Scientist: The target is an SRPBCC family protein, possibly just one domain of it.

Target sequence: MATTHRDMPCGSGAVSEVLADGWLFGLWVVGSSRIRDVDAGWPAEGAKIHHSFGVWPLLIDDVTECLGWQPDQRIELLARGWPAGEASVVLTIEDRAAGCRVTIVEDAVKGPGTLVPRPLRSAMLHWRNVESLRRLEYLAVGQAARPTVHHRSSHSLDEGPAEREEKS

Starting minibinder: DEEKRRRIKMQLLALFDELYRAIGDEPPDGQGLFYMPDKLFYVWARNAIEKHAKEHADNPRVQAIVAELREVLEEYKATL

Predicted complex (target, then binder):
């Protein structure tokens, strides 16, 4: 189990908005592959991010599933690195006077990663998550500075103004 | 500074992700682009923005994202 935290100069809402956009996971999660698809209900419980990671000519399909979502507060994830295994990830957001604190608790729960001795496994996960939180801050701060462009919700159906069909 | 430059670069990558989704195309590897040397990334980004602006001139959503990309790219250039 590895615990990593970072104080961020943005509100918890800005972090929450980045987490709610599953397409951004490929940018801030170190080691994440390209995002191929995000379930329409992300980050509802059971919704998945579908990503692939590969070196030519091998392509590995990876899935991250949301196990629980509390906006502005918490997300629970099961990250699958098929065929490499699964990791439990809990990210929490706590309000602070000057912004927020984001904490990641991560551990390997299935696969070859569980064979790595705990002290080494914890250090490796911590190191990776230090950079991931740094990138998460970059996205969250950017979104807080430019909300009009990054204010993408899960309304991928948007066609601009609502269309009305005239009937005769 | 370096931290500001990295922050703006990440903002550009997020906007590019949105751009490619609006076009319906697969974006390039965002982590690879993040590690690309900053001056090379600038040239790549400038060329990509203008290419897609031309190719999708009649798409209002693409043009809105391009406008934001251009603005943020100028901020990025100022850090180089």
């Amino acid at each position: 189990m590895a615990t990593t935290h970072r104080d961020m100069p943005c509100g918890s809402g800005a972090v929450s908005e980045v987490l709610a956009d599953g397409w951004l996971f490929g940018l801030w999660v170190v080691g994440s592959s390209r995002i191929r698809d995000v379930d329409a209900g992300w980050p509802a419980e059971g919704a998945k991010i579908h990503h692939s990671f590969g070196v030519w000519p091998l392509l590995i399909d990876d899935v991250t599933e949301c196990l629980g979502w509390q906006p502005d507060q918490r997300i629970e994830l099961l990250a699958r690195g098929w065929p490499a295994g699964e990791a439990s990830v809990v990210l929490t957001i706590e309000d602070r006077a000057a912004g927020c604190r984001v904490t990641i608790v991560e551990d390997a729960v299935k696969g070859p990663g569980t064979l790595v001795p705990r002290p080494l496994r914890s250090a490796m996960l911590h190191w990776r998550n230090v950079e991931s939180l740094r990138r998460l801050e970059y996205l969250a701060v950017g979104q807080a500075a430019r909300p009009t462009v990054h204010h993408r919700s899960s309304h991928s159906l948007d066609e601009g103004p609502a269309e009305r069909e005239e009937k005769s | 500074d370096e931290e500001k430059r990295r922050r703006i670069k990440m903002q550009l990558l997020a906007l590019f992700d949105e751009l490619y989704r609006a076009i319906g195309d697969e974006p390039p590897d965002g982590q690879g682009l993040f590690y690309m040397p900053d001056k090379l990334f600038y040239v790549w980004a400038r060329n990509a923005i203008e290419k897609h602006a031309k190719e999708h001139a009649d798409n209002p959503r693409v043009q809105a994202i391009v406008a934001e990309l251009r603005e943020v790219l100028e901020e990025y250039k100022a850090t180089l």

Every structure and binding effect discussed here is a computational prediction, not a measurement.

The first step is L13M, in the binder's first helix. What happens?

Colleague: It is expected to reduce affinity. Leu13 rests against the target's Leu27, whereas the methionine variant cannot be placed reliably on the target. A compact, branched side chain may fit better than a flexible one.

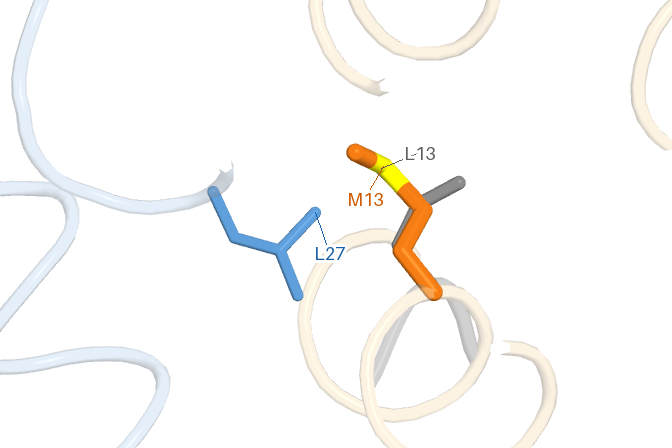
L13M beside the target's Leu27, with the old side chain gray, the new one orange and target residues blue. Dashes in these pictures mark polar contacts in a single prediction; the text goes by what most predictions agree on, which may be fewer bonds.

Scientist: What about M10I, in the same helix?

Colleague: That scores below the baseline, still the starting design. Met10 nestles among the target's Leu27, Arg135, Tyr138 and Leu139. The variant's placement is uncertain, but isoleucine plausibly lacks the reach to meet all four.

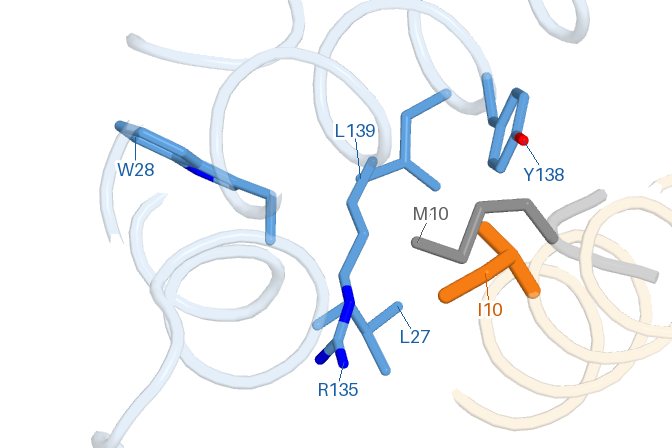
M10I with target residues Leu27, Arg135, Tyr138 and Leu139.

Scientist: And A14P?

Colleague: A predicted loss, with no dependable bound structure. Ala14 only grazes the target's Leu24, Leu27 and Leu139, but proline lacks a backbone NH and probably distorts the first helix.

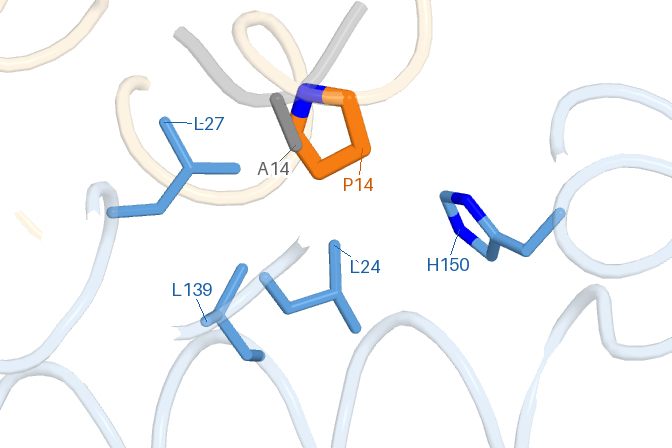
A14P near the target's Leu24, Leu27 and Leu139.

Scientist: How do R6N and L15M fare together?

Colleague: They score level with the baseline, which stays. Arg6 forms a salt bridge to the target's Glu131 and both hydrogen-bonds to and lies against Tyr138. Asn6 keeps only the packing, but escapes likely repulsion from the target's Arg134, perhaps a compensation. Met15 brushes the target's Val149, where leucine had no lasting contact, and the binder's Gln31 loses its hydrogen bond to the target's Arg135.

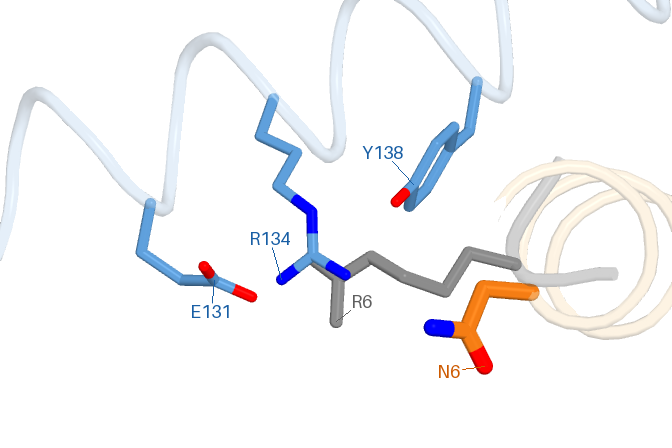
R6N with the target's Glu131, Arg134 and Tyr138.

Scientist: What does R7E with M10L do?

Colleague: This variant is expected to be a weaker binder, and its position is unresolved. Arg7 pairs with the target's Glu137 and leans on Tyr138, so glutamate could turn attraction into repulsion. Leucine also shortens Met10's reach. Either change could be responsible.

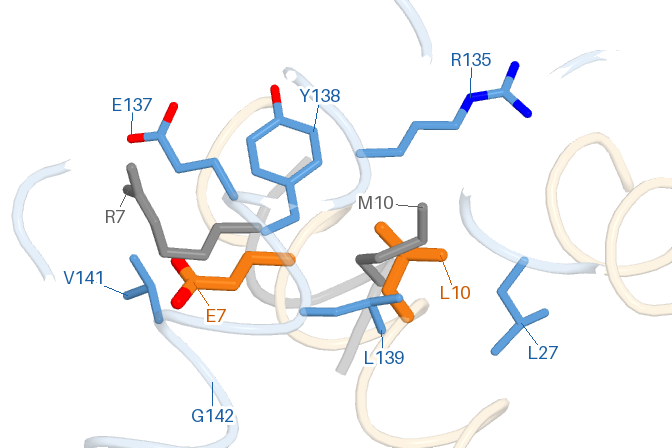
R7E and M10L with target residues including Leu27, Glu137 and Tyr138.

Scientist: And A14I with E18G?

Colleague: The pair scores below the baseline, without a trustworthy structure. Isoleucine may crowd Ala14's spot, while glycine removes Glu18's salt bridge to the target's Arg152 and tends to loosen helices. Their effects cannot be separated.

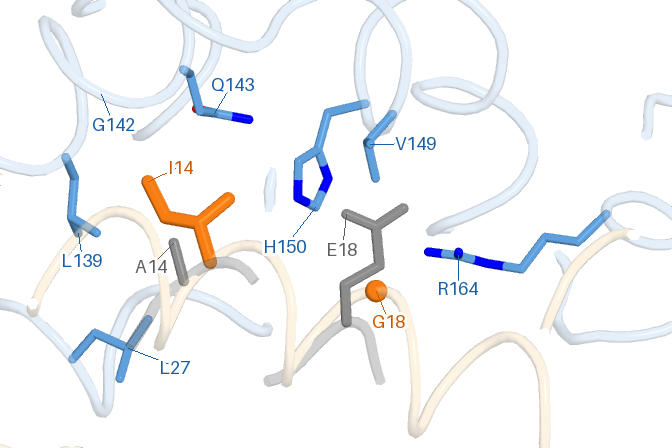
A14I and E18G near the target's Leu27, Leu139, Val149 and His150.

Scientist: What about Q11E with E68R?

Colleague: Together they are expected to reduce affinity, and the complex becomes uncertain. Gln11 lies against the target's Gly142, where a charge may be unwelcome. Glu68, in the fourth helix, pairs with the target's Arg146, which arginine would probably repel. Neither can be blamed alone.

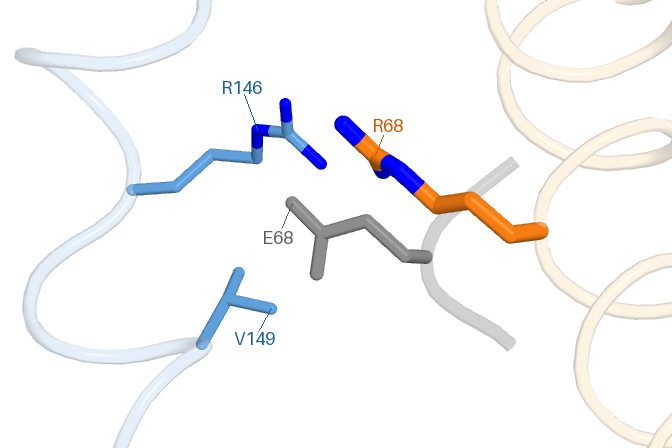
E68R beside the target's Arg146 and Val149.

Scientist: And Q11N by itself?

Colleague: A predicted gain, and it becomes the baseline. Glutamine's packing against the target's Gly142 gives way to light contact with Tyr138, Leu139, Gly142 and Gln143. No new bond explains this, though a shorter neutral amide may let the helices sit together more comfortably.

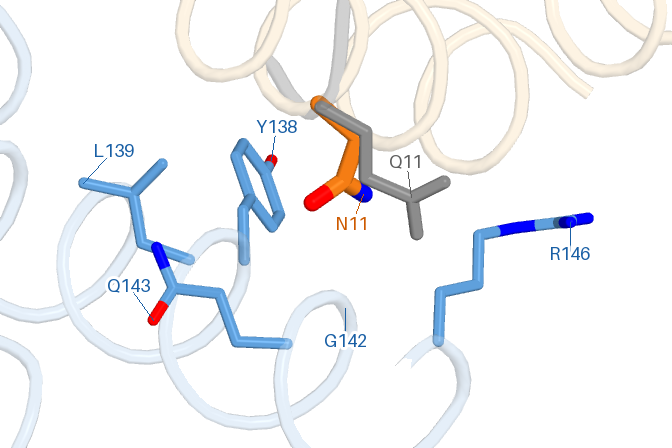
Q11N with the target's Tyr138, Leu139, Gly142 and Gln143.

Scientist: Building on that, what do L13H and Q31Y do?

Colleague: They bring a large predicted loss, with no reliable placement. Histidine puts a polar ring where Leu13 meets the target's nonpolar Leu27. Gln31, in the second helix, hydrogen-bonds to the backbone of the target's Gly26 and Val29, which bulky tyrosine is unlikely to reproduce. Both could contribute.

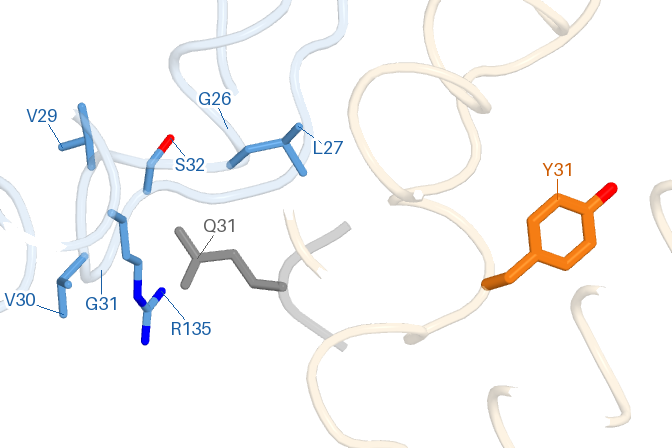
Q31Y, laid onto the earlier design's pose, with the target's Gly26, Leu27 and Val29.

Scientist: How about E3V, near the start of the first helix?

Colleague: It is expected to be a weaker binder. Glu3 lies against the target's Tyr138 and hydrogen-bonds to it. The new arrangement is unclear, but valine's side chain cannot make that bond.

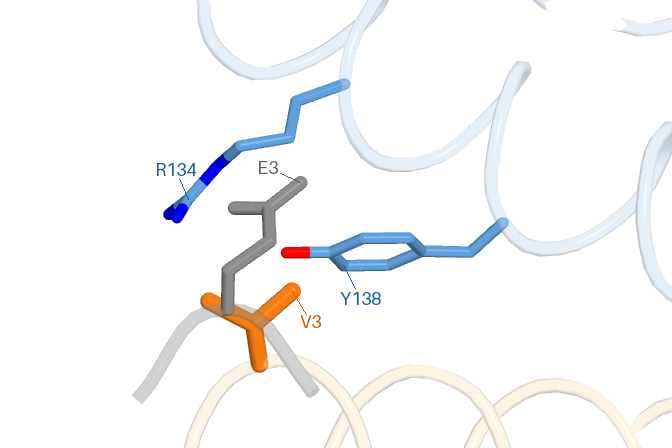
E3V beside the target's Arg134 and Tyr138.

Scientist: And R6F?

Colleague: It scores far below the baseline and has no convincing bound structure. Phenylalanine cannot make Arg6's polar links to the target's Glu131 and Tyr138. Yet asparagine, alongside L15M, lost those at no net cost, so the likelier problem is a bulky nonpolar ring among charged target residues.

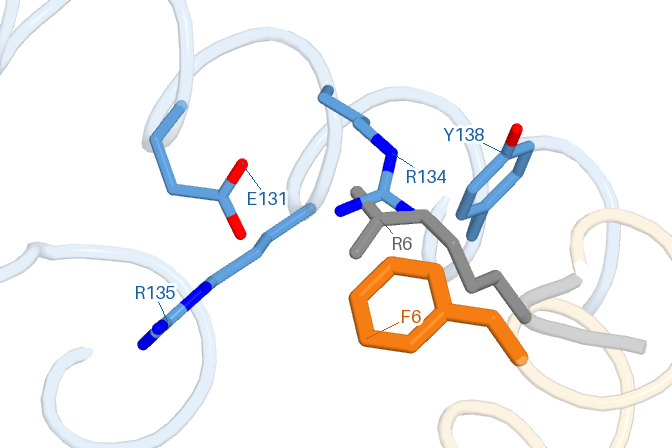
R6F with the target's Glu131, Arg134, Arg135 and Tyr138.

Scientist: What comes of A14V with E75T?

Colleague: A predicted loss. Val14 still skims the target's Leu27 and Leu139 but no longer Leu24. Position 75, in the fourth helix, has no persistent target contact either way. The contacts explain little, although both new residues branch near the backbone, which helices tend to disfavor.

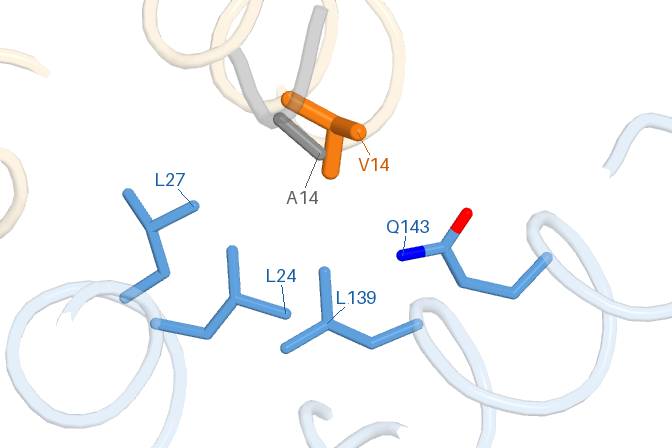
A14V near the target's Leu24, Leu27 and Leu139.

Scientist: And V72A, also in the fourth helix?

Colleague: That is expected to reduce affinity. Val72 just reaches the target's Arg146, and alanine does not. So faint a contact hardly explains the result; valine may also support the binder's own fold.

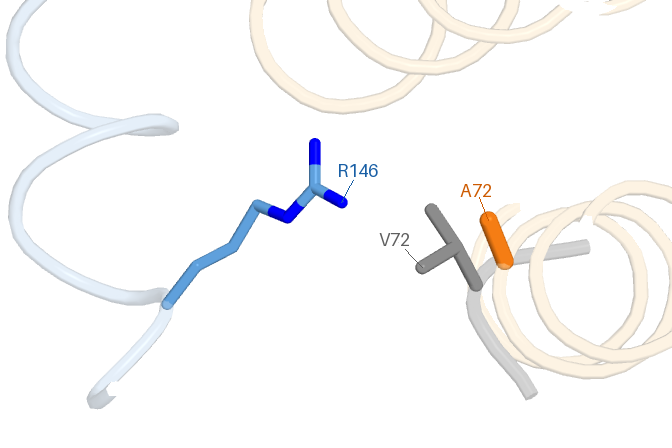
V72A beside the target's Arg146.

Scientist: What does E75D do?

Colleague: No real change is predicted, so the baseline stands. Neither acid keeps hold of the target. Elsewhere, the binder's Gln31 adds a hydrogen bond to the backbone of the target's Ser32, without evident benefit.

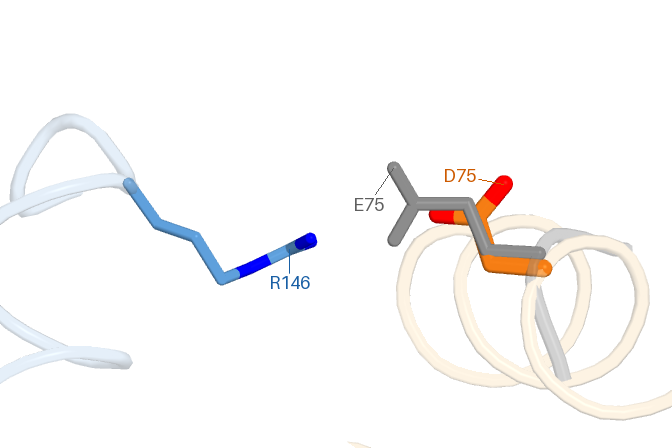
E75D with the target's Arg146.

Scientist: How does Q31I fare?

Colleague: It is expected to be a much weaker binder, with its placement unsettled. Isoleucine cannot replace Gln31's hydrogen bonds to the target's Gly26 and Val29 backbone. Since this change comes alone, it suggests that the amide is an important anchor.

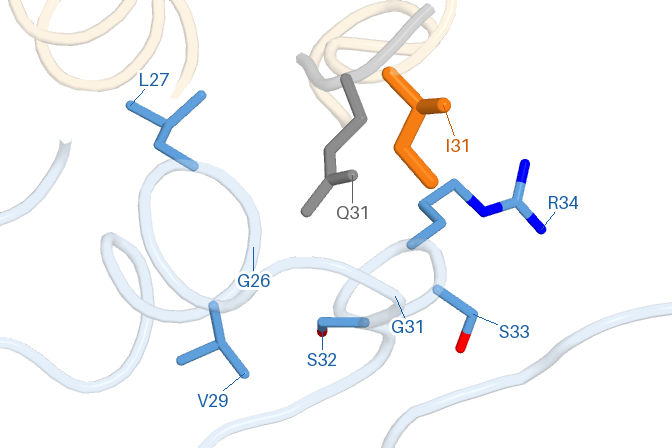
Q31I, laid onto the earlier design's pose, with the target's Gly26, Val29 and Ser32.

Scientist: And E26L with E75S?

Colleague: A large predicted gain, and both enter the baseline. Glu26, in a binder loop, had a salt bridge to the target's Arg34; Leu26 instead settles against Trp23 and Arg36. Ser75, like glutamate, makes no steady contact. The binder's Glu18 also gains a salt bridge to the target's Arg146, and Gln31 a hydrogen bond to the target's Leu27 backbone. Covering the tryptophan with a nonpolar side chain is a plausible cause, but neither change appears alone.

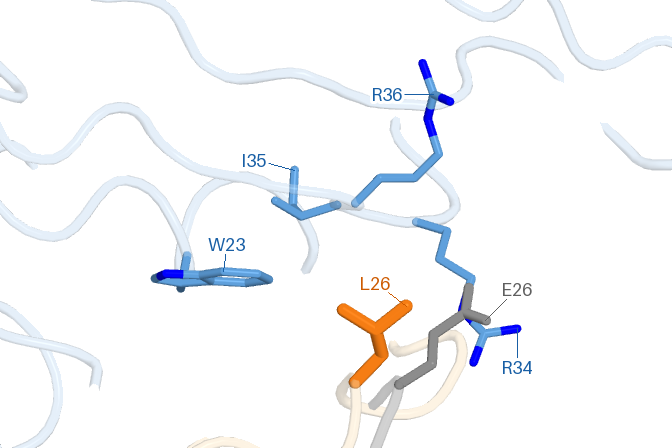
E26L with the target's Trp23, Arg34 and Arg36.

Scientist: What about D17N, in the first helix?

Colleague: It scores about the same as the baseline and is not kept. Asp17 only brushes the target's Trp23 and Leu24, while Asn17 rests on Trp23 and hydrogen-bonds to its backbone. However, the binder's Gln31 loses its bond to the target's Leu27 backbone, so the effects may cancel.

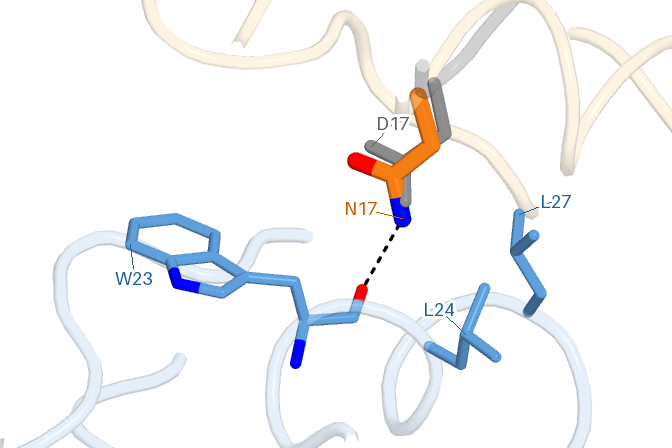
D17N with the target's Trp23, Leu24 and Leu27.

Scientist: Which design comes out best overall?

Colleague: The one carrying Q11N, E26L and E75S. It scores far above the start, and its interface is predicted with confidence.

Final sequence: DEEKRRRIKMNLLALFDELYRAIGDLPPDGQGLFYMPDKLFYVWARNAIEKHAKEHADNPRVQAIVAELREVLESYKATL

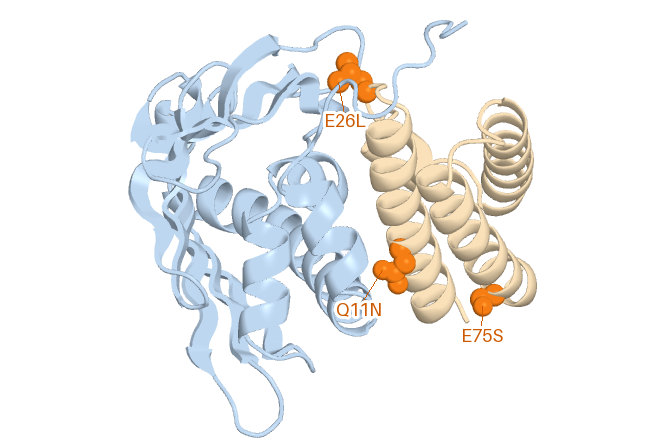
The whole final complex, with the target pale blue, the binder pale orange and side chains that differ from the start as orange spheres.

Scientist: So what does this target want from a binder?

Colleague: The predictions favor a nonpolar center with well-matched polar groups around it. In the first helix, flexible Met10 fits among the target's Leu27, Arg135, Tyr138 and Leu139, and Leu13 also covers Leu27. The binder's Glu3, Arg6 and Arg7 surround the target's Tyr138, with the arginines pairing with Glu131 and Glu137. Position 11 does best with a short neutral amide, and position 14 with alanine.

In the second helix, the predictions favor glutamine at 31, bonded to the target's backbone at Gly26, Leu27 and Val29. It joins the binder's Phe34 and Tyr35 around the target's Arg135. The target's Trp23 is covered by the binder's Leu26, Pro27 and Arg21, the last also pairing with the target's Asp21. Leucine at 26 is favored, at least together with Ser75. The binder's Glu18 and Glu68 supply acids for the target's Arg146.

The predictions argue against a bulky nonpolar ring at 6, a branched replacement at 10, proline at 14, losing the amide at 31, and trimming Val72. Reversing the charge at 7 or 68 and enlarging Ala14 also look unfavorable, though that evidence comes only from paired changes.